# Reading a minibinder interface, substitution by substitution

The target is an archaeal CoA-binding domain-containing protein, or possibly one domain of it: MPLTSDDDIRSLLDVETIAVVGCSTTPGKAAHEIPAYLQRQGYEIVPINPFAEEILGVRAYDSLADVDQAIDLVDVFRPSEEVPSIVDEVLARHEARGDVEALWLQLGITHEATARAEEAGIRVVQDKCLKVEHQRLRG

The starting binder is a 69-residue minibinder: NKLTREEFEELLEELSRRFNATPESRRIIRAAYELVKGYSSPDVRLRLEMFAMIDRDKREMEEEERRAR

Predicted structure:
Amino acid sequence: MPLTSDDDIRSLLDVETIAVVGCSTTPGKAAHEIPAYLQRQGYEIVPINPFAEEILGVRAYDSLADVDQAIDLVDVFRPSEEVPSIVDEVLARHEARGDVEALWLQLGITHEATARAEEAGIRVVQDKCLKVEHQRLRG
Amino acid sequence: NKLTREEFEELLEELSRRFNATPESRRIIRAAYELVKGYSSPDVRLRLEMFAMIDRDKREMEEEERRAR
């Protein structure tokens, strides 16, 4: 169900705008360092964190629904048990705006609720690190 | 060039100190090394570093949530 092939994953690396749910303000945390790496690679990073106004030099949004620009991929750094509610937010956005082609759960994060995103046509990757995959497949 | 076993042991100690690895974290890192030791040294180092960092962050998030009830 979630994508595992290199060709599928490589295709997701061609997106432009990545919303990062659970993006951290704290240098040294994975939820800060990985989005920072992606930003340096040219991706438009849209941090989602209701406790911050700015992360990585750009505006942070309270929720996916609040984001003013199109989102290609949603990258998740929240515990697996929060994934069902994040899928709800992704589906609501996808239905309302027609965006979000992919949902990516970072290393150590999996949940069966992603099946609902797949049923809506959203491509899912889980339990993988975007930085590792980017370096491996584009580097 | 492959990461040698000696270089891996040095890396494991470094990552353990940097990310406060638990005994379980260290065991998982060793298992991961055995699976990826055929990759280039930079690839192995990045994979293990990212695992250790993410594991530390996950443990800290779980602790924060327990305190918040």

The binder lays its third helix across a site made of helices and loops. At one end, binder L46 rests against target K131, V132 and Q135, and binder R47 lies over target V132, near target R136. In the middle, binder M50 and I54 cover a hydrophobic patch that includes target I34, L107 and C129. At the other end, binder M53, R56, D57 and E60 gather around target G28, K29 and A30.

All structures and effects described here are computational predictions, judged at the binding interface, rather than measurements. Each candidate is made from and compared with the reference, meaning the best design so far. Substitutions are always in the binder, and target residues are labelled as such.

## 1. D43E and D57E

Lengthening two helix 3 aspartates, D43E and D57E, is predicted to be strongly deleterious. In the reference, D43 has no stable partner, while D57 leans on target K29 and hydrogen-bonds to the backbone of target A30. The candidate cannot be placed reliably on the target. Since both charges are preserved, side-chain length is the likely problem.

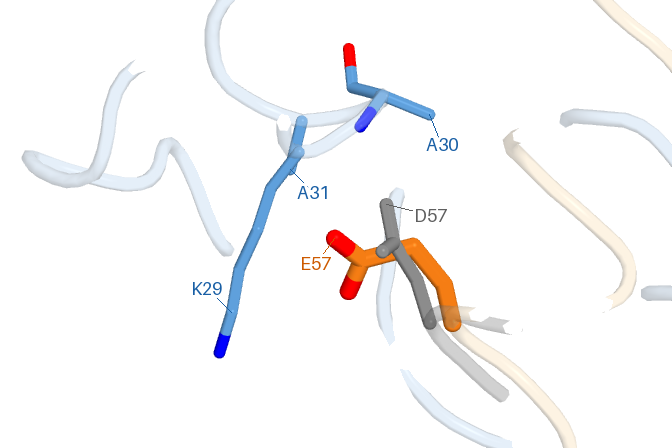
D57E beside target K29, A30 and A31, with the old side chain gray, the new one orange and target residues blue. In every panel, a dashed line is a polar contact in that particular model; some don't hold up in repeat predictions, and the text doesn't count them.

## 2. M53H and D57Y

M53H with D57Y is predicted to be severely damaging. M53 normally touches target A30 and E33, one helical turn from D57. With rings at both positions, no dependable binding arrangement emerges, perhaps because they crowd the target backbone.

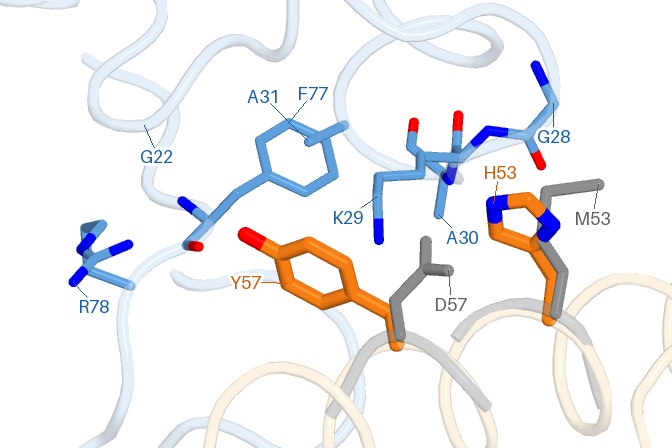
D57Y and M53H, overlaid on the reference pose, near target G28, K29 and A30.

## 3. I54V and D57S

The substitutions I54V and D57S are predicted to be highly deleterious. Valine offers less surface to target L107, and serine lacks aspartate's charge and reach toward target K29 and A30. Either loss could matter, but the modelled complex is too uncertain to show new contacts.

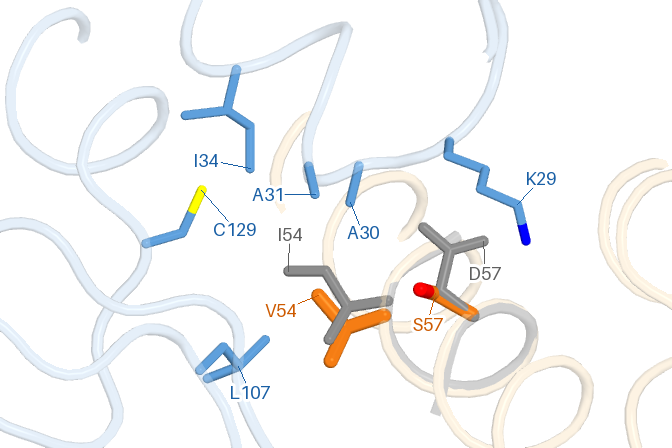
I54V and D57S, overlaid on the reference pose, with target K29, A30 and L107.

## 4. R47T and F51L

Combining R47T and F51L in helix 3 is predicted to be strongly beneficial. T47 keeps the contact with target V132 while removing a positive charge beside target R136. L51 settles against target L107, which phenylalanine only grazed. Binder Y39 and D43 now meet target R136, although M53 loses target E33. Less repulsion and a better fit may both contribute. This candidate becomes the reference.

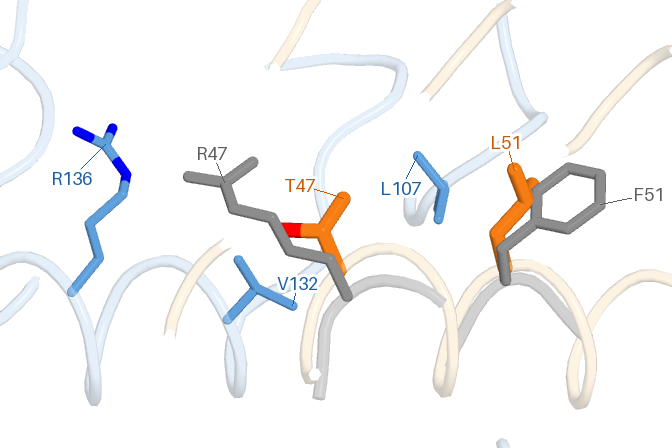
R47T and F51L with target L107, V132 and R136.

## 5. T47E and M50R

T47E paired with M50R is predicted to be severely damaging. T47 sits on target V132, and M50 nestles among target I34, C129 and V132. The candidate has no trustworthy placement, plausibly because charged groups are costly to bury against such nonpolar surface.

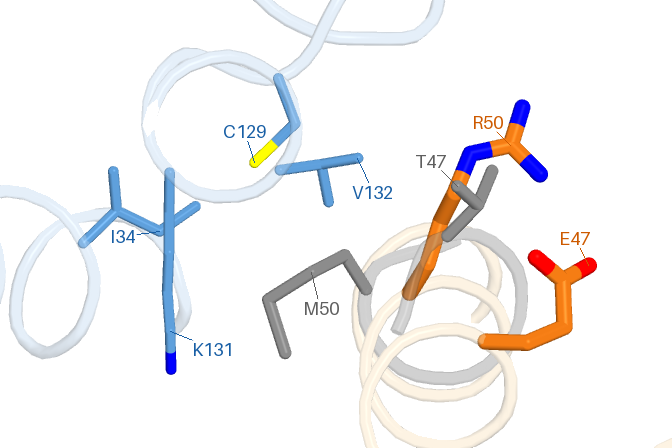
M50R and T47E with target I34, C129, K131 and V132.

## 6. D43T and M61D

D43T and M61D, toward opposite ends of helix 3, are predicted to be advantageous. T43 lies against target R136 as aspartate did. Position 61 trades contact with target P79 for a salt bridge to target K29, while E60 loses its own bridge to that lysine and M50 loses target V132. These exchanges do not reveal which substitution helps. Both are carried into the new reference.

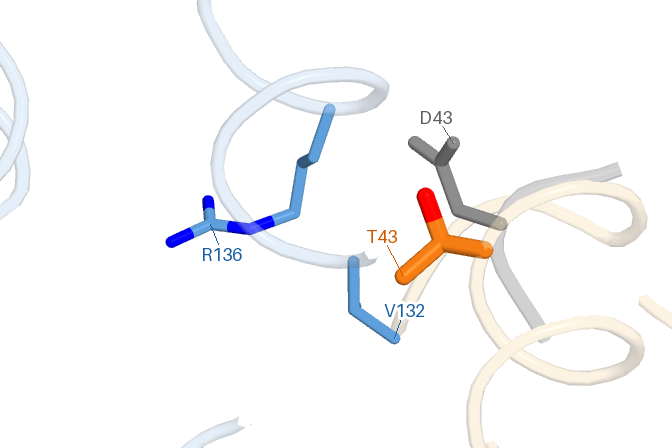
D43T beside target V132 and R136.

## 7. I54R and D57Y

The candidate carrying I54R and D57Y is predicted to be strongly deleterious. A charge replaces the hydrophobic contact with target L107, and a bulky ring replaces the carboxylate bonded to target A30. Either mismatch might explain why no convincing complex is found.

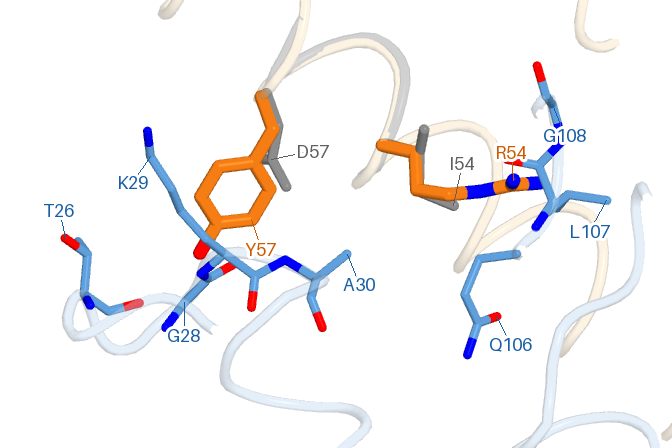
D57Y and I54R, overlaid on the reference pose, near target K29, A30 and L107.

## 8. M53F and D57S

Together, M53F and D57S are predicted to be highly damaging. Both original residues contact target A30, and without them the binder's position is uncertain. Serine at 57 has now fared badly with two different partners, which casts suspicion on the loss of aspartate.

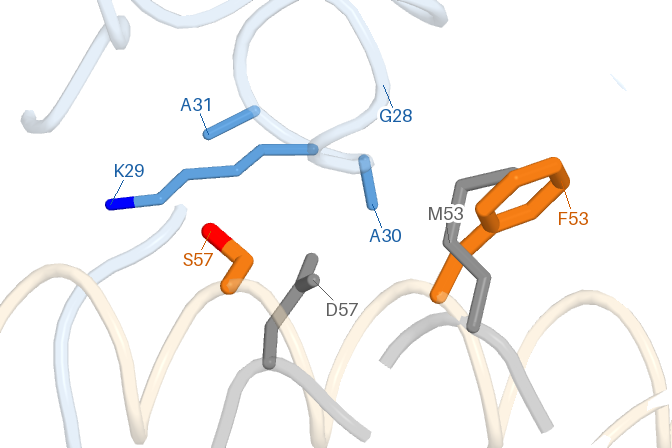
M53F and D57S with target G28, K29, A30 and A31.

## 9. Y39S and L51Y

Y39S with L51Y is predicted to be deleterious. Y39, in the loop before helix 3, rests on target R136, and serine loses that contact. Y51 still meets target L107, but with a larger, more polar group. Lost loop packing, a poorer fit at 51, or both could be responsible.

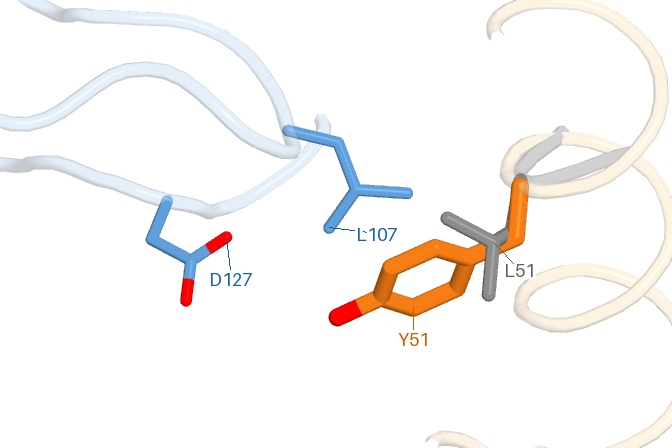
L51Y near target L107 and D127.

## 10. M50I and D61Y

The pair M50I and D61Y is predicted to be neutral. Isoleucine preserves methionine's contacts with target I34 and C129. Y61 gives up the salt bridge to target K29, suggesting that the bridge is dispensable unless I50 compensates for it. The reference is unchanged.

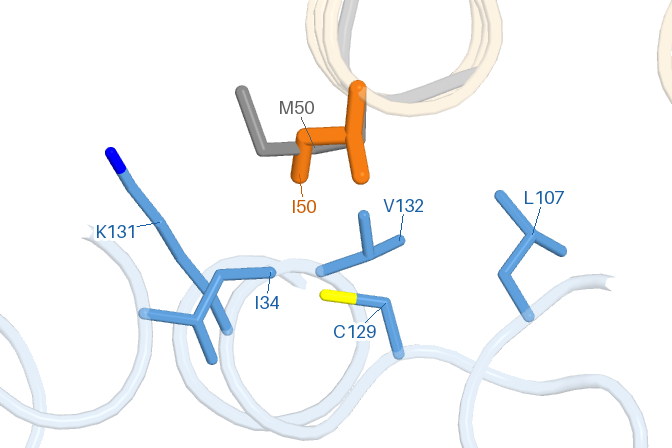
M50I among target I34, L107, C129 and V132.

## 11. R18E and E49K

Two charge reversals, R18E in helix 1 and E49K in helix 3, are predicted to be tolerated, with essentially no change. Neither position engages the target steadily before or after, which probably explains the indifference. Neither substitution is kept.

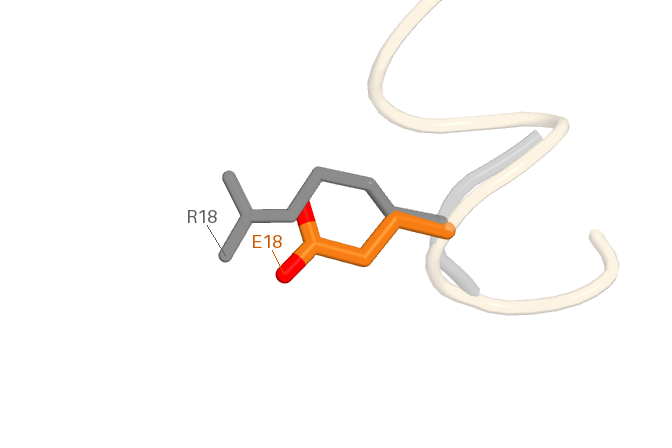
R18E, with no target residue close enough to draw.

## 12. L51F and K58R

Introducing L51F and K58R into helix 3 is predicted to be damaging. F51 still contacts target L107, and R58 brushes target L107 and G108, where lysine had no stable partner. The contacts offer no clear cause, though an aromatic residue at 51 again accompanies a setback.

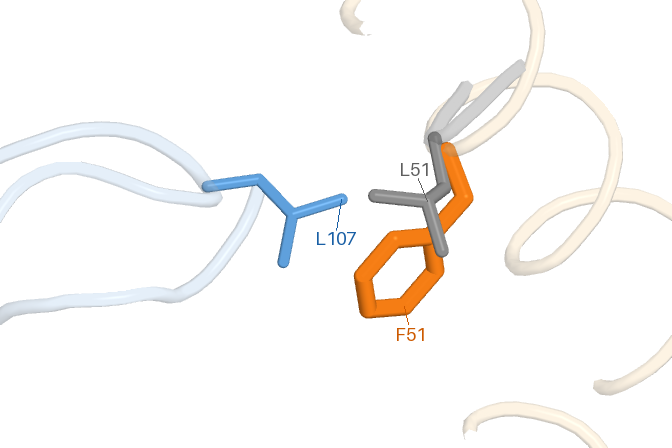
L51F beside target L107.

## 13. Y39K and K58W

Y39K together with K58W is predicted to be strongly deleterious. Tyrosine's packing against target R136 gives way to a nearby positive charge, which probably repels the arginine. W58 gains a contact with target G108, but whether its bulk helps or harms cannot be separated out.

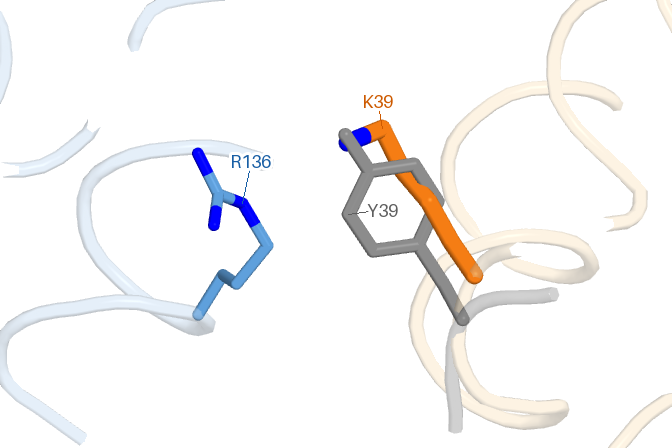
Y39K beside target R136.

## 14. A32R and L51V

A32R with L51V is predicted to be beneficial. From helix 2, where alanine made no lasting contact, R32 forms a salt bridge with target D127. The smaller V51 only skims target L107, and M50 loses target C129. The new charge pair plausibly outweighs the lighter packing, although valine may also contribute. This candidate becomes the reference.

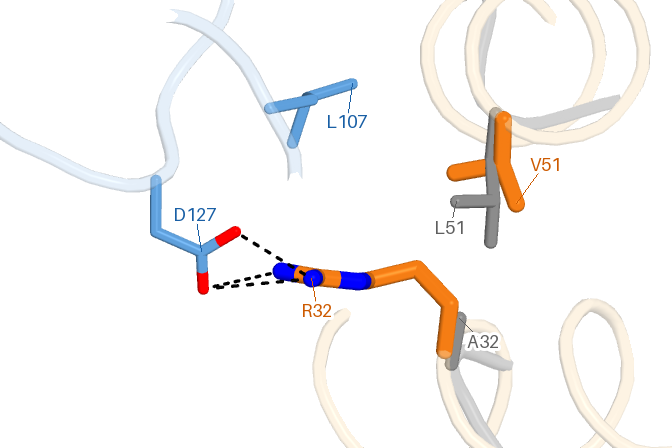
A32R and L51V with target L107 and D127.

## 15. R56D and D57R

Swapping neighboring charges through R56D and D57R is predicted to be severely damaging. D56 loses arginine's hydrogen bond to the backbone of target G28. R57 still touches target K29 but loses the bond to target A30. Backbone groups need a suitably placed donor or acceptor, so the swap probably puts each in the other's spot.

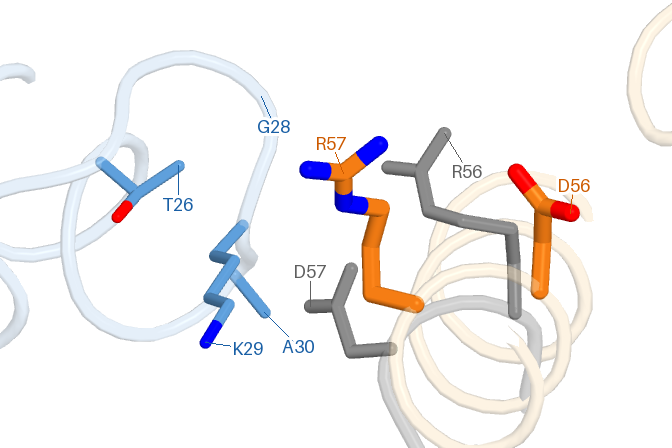
D57R and R56D with target T26, G28, K29 and A30.

## 16. L46Q and M50L

The substitutions L46Q and M50L are predicted to be highly deleterious. Q46 keeps target V132 and hydrogen-bonds to target Q135, but loses target K131. L50 retains target I34 and adds target C129. A likely reading is that a polar bond cannot replace leucine's broad packing at 46, though the altered shape at 50 may also cost something.

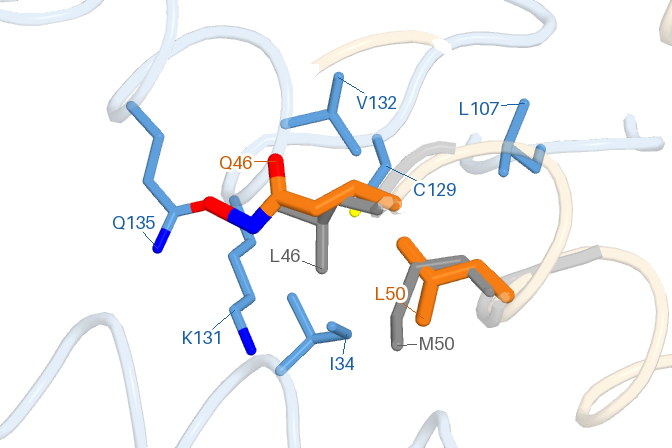
L46Q and M50L with target I34, C129, K131, V132 and Q135.

## 17. Y39Q and D57Q

Placing two glutamines, Y39Q and D57Q, is predicted to be strongly damaging. Q39 scarcely reaches target R136. Q57 stays against target K29 without bonding to target A30, and R56 also loses its bond to target G28. Both ends of the interface appear to loosen.

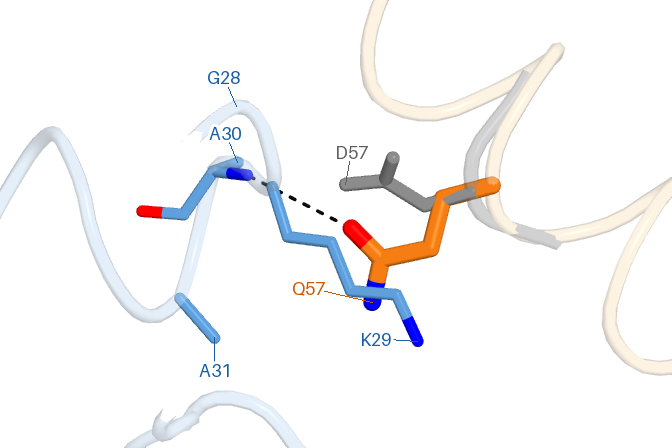
D57Q near target G28, K29, A30 and A31.

## 18. R32V and D61A

R32V combined with D61A is predicted to be deleterious. Their salt bridges to target D127 and K29 disappear, although E60 takes over the latter and M50 regains target C129. Because candidate 10 tolerated losing D61, the loss of R32 is the likelier cause.

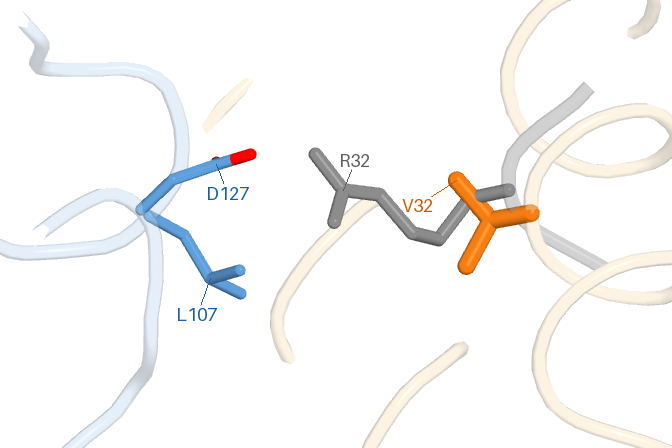
R32V near target L107 and D127.

## 19. L46K and R56A

L46K with R56A is predicted to be severely deleterious. K46 touches and hydrogen-bonds to target Q135 but no longer covers target K131 and V132. Alanine's side chain cannot bond to target G28. Lost nonpolar packing and the missing hydrogen bond may each contribute.

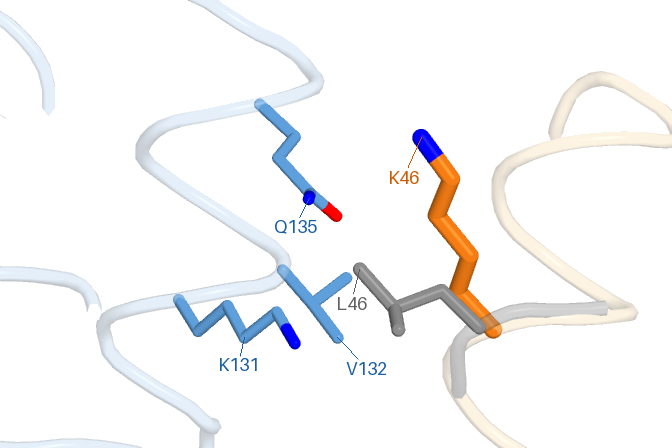
L46K with target K131, V132 and Q135.

## What this target wants from a binder

The best design is candidate 14, which differs from the start by A32R, D43T, R47T, F51V and M61D. It is predicted to be far better than the starting binder, and its interface is modelled with confidence.

Its sequence is: NKLTREEFEELLEELSRRFNATPESRRIIRARYELVKGYSSPTVRLTLEMVAMIDRDKREDEEEERRAR

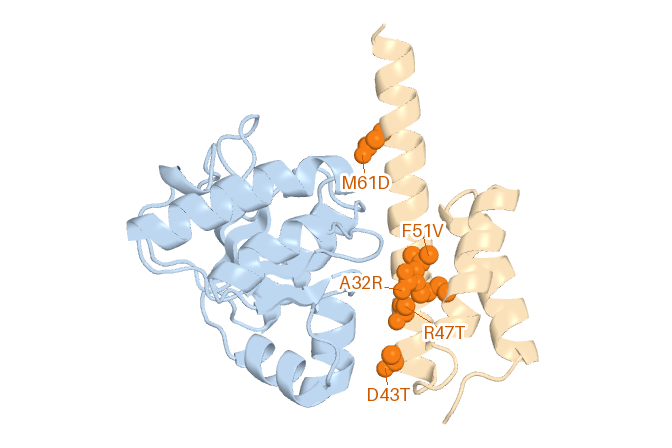
The whole final complex, with the target pale blue, the binder pale orange and side chains that differ from the start as orange spheres.

Because substitutions came in pairs, preferences at single positions are inferences. The most consistent is for aspartate at binder position 57, hydrogen-bonded to the backbone of target A30, with R56 bonded to target G28 beside it. Every candidate that replaces D57, even with glutamate, fares much worse.

Along helix 3, the predictions favor nonpolar side chains: L46 against target K131, V132 and Q135, methionine or isoleucine at 50 against target I34, M53 against target A30, and I54 against target A30 and L107. At 51, they lean toward leucine or valine over an aromatic ring. Around this core, they favor Y39 and T43 against target R136, uncharged threonine at 47, and R32 paired with target D127. The bridge from D61 to target K29 appears more optional.

The predictions argue against positive charge near target R136, polar or charged groups at binder positions 46, 50 and 54, and any substitution that gives up the hydrogen bonds to the backbone of target G28 and A30.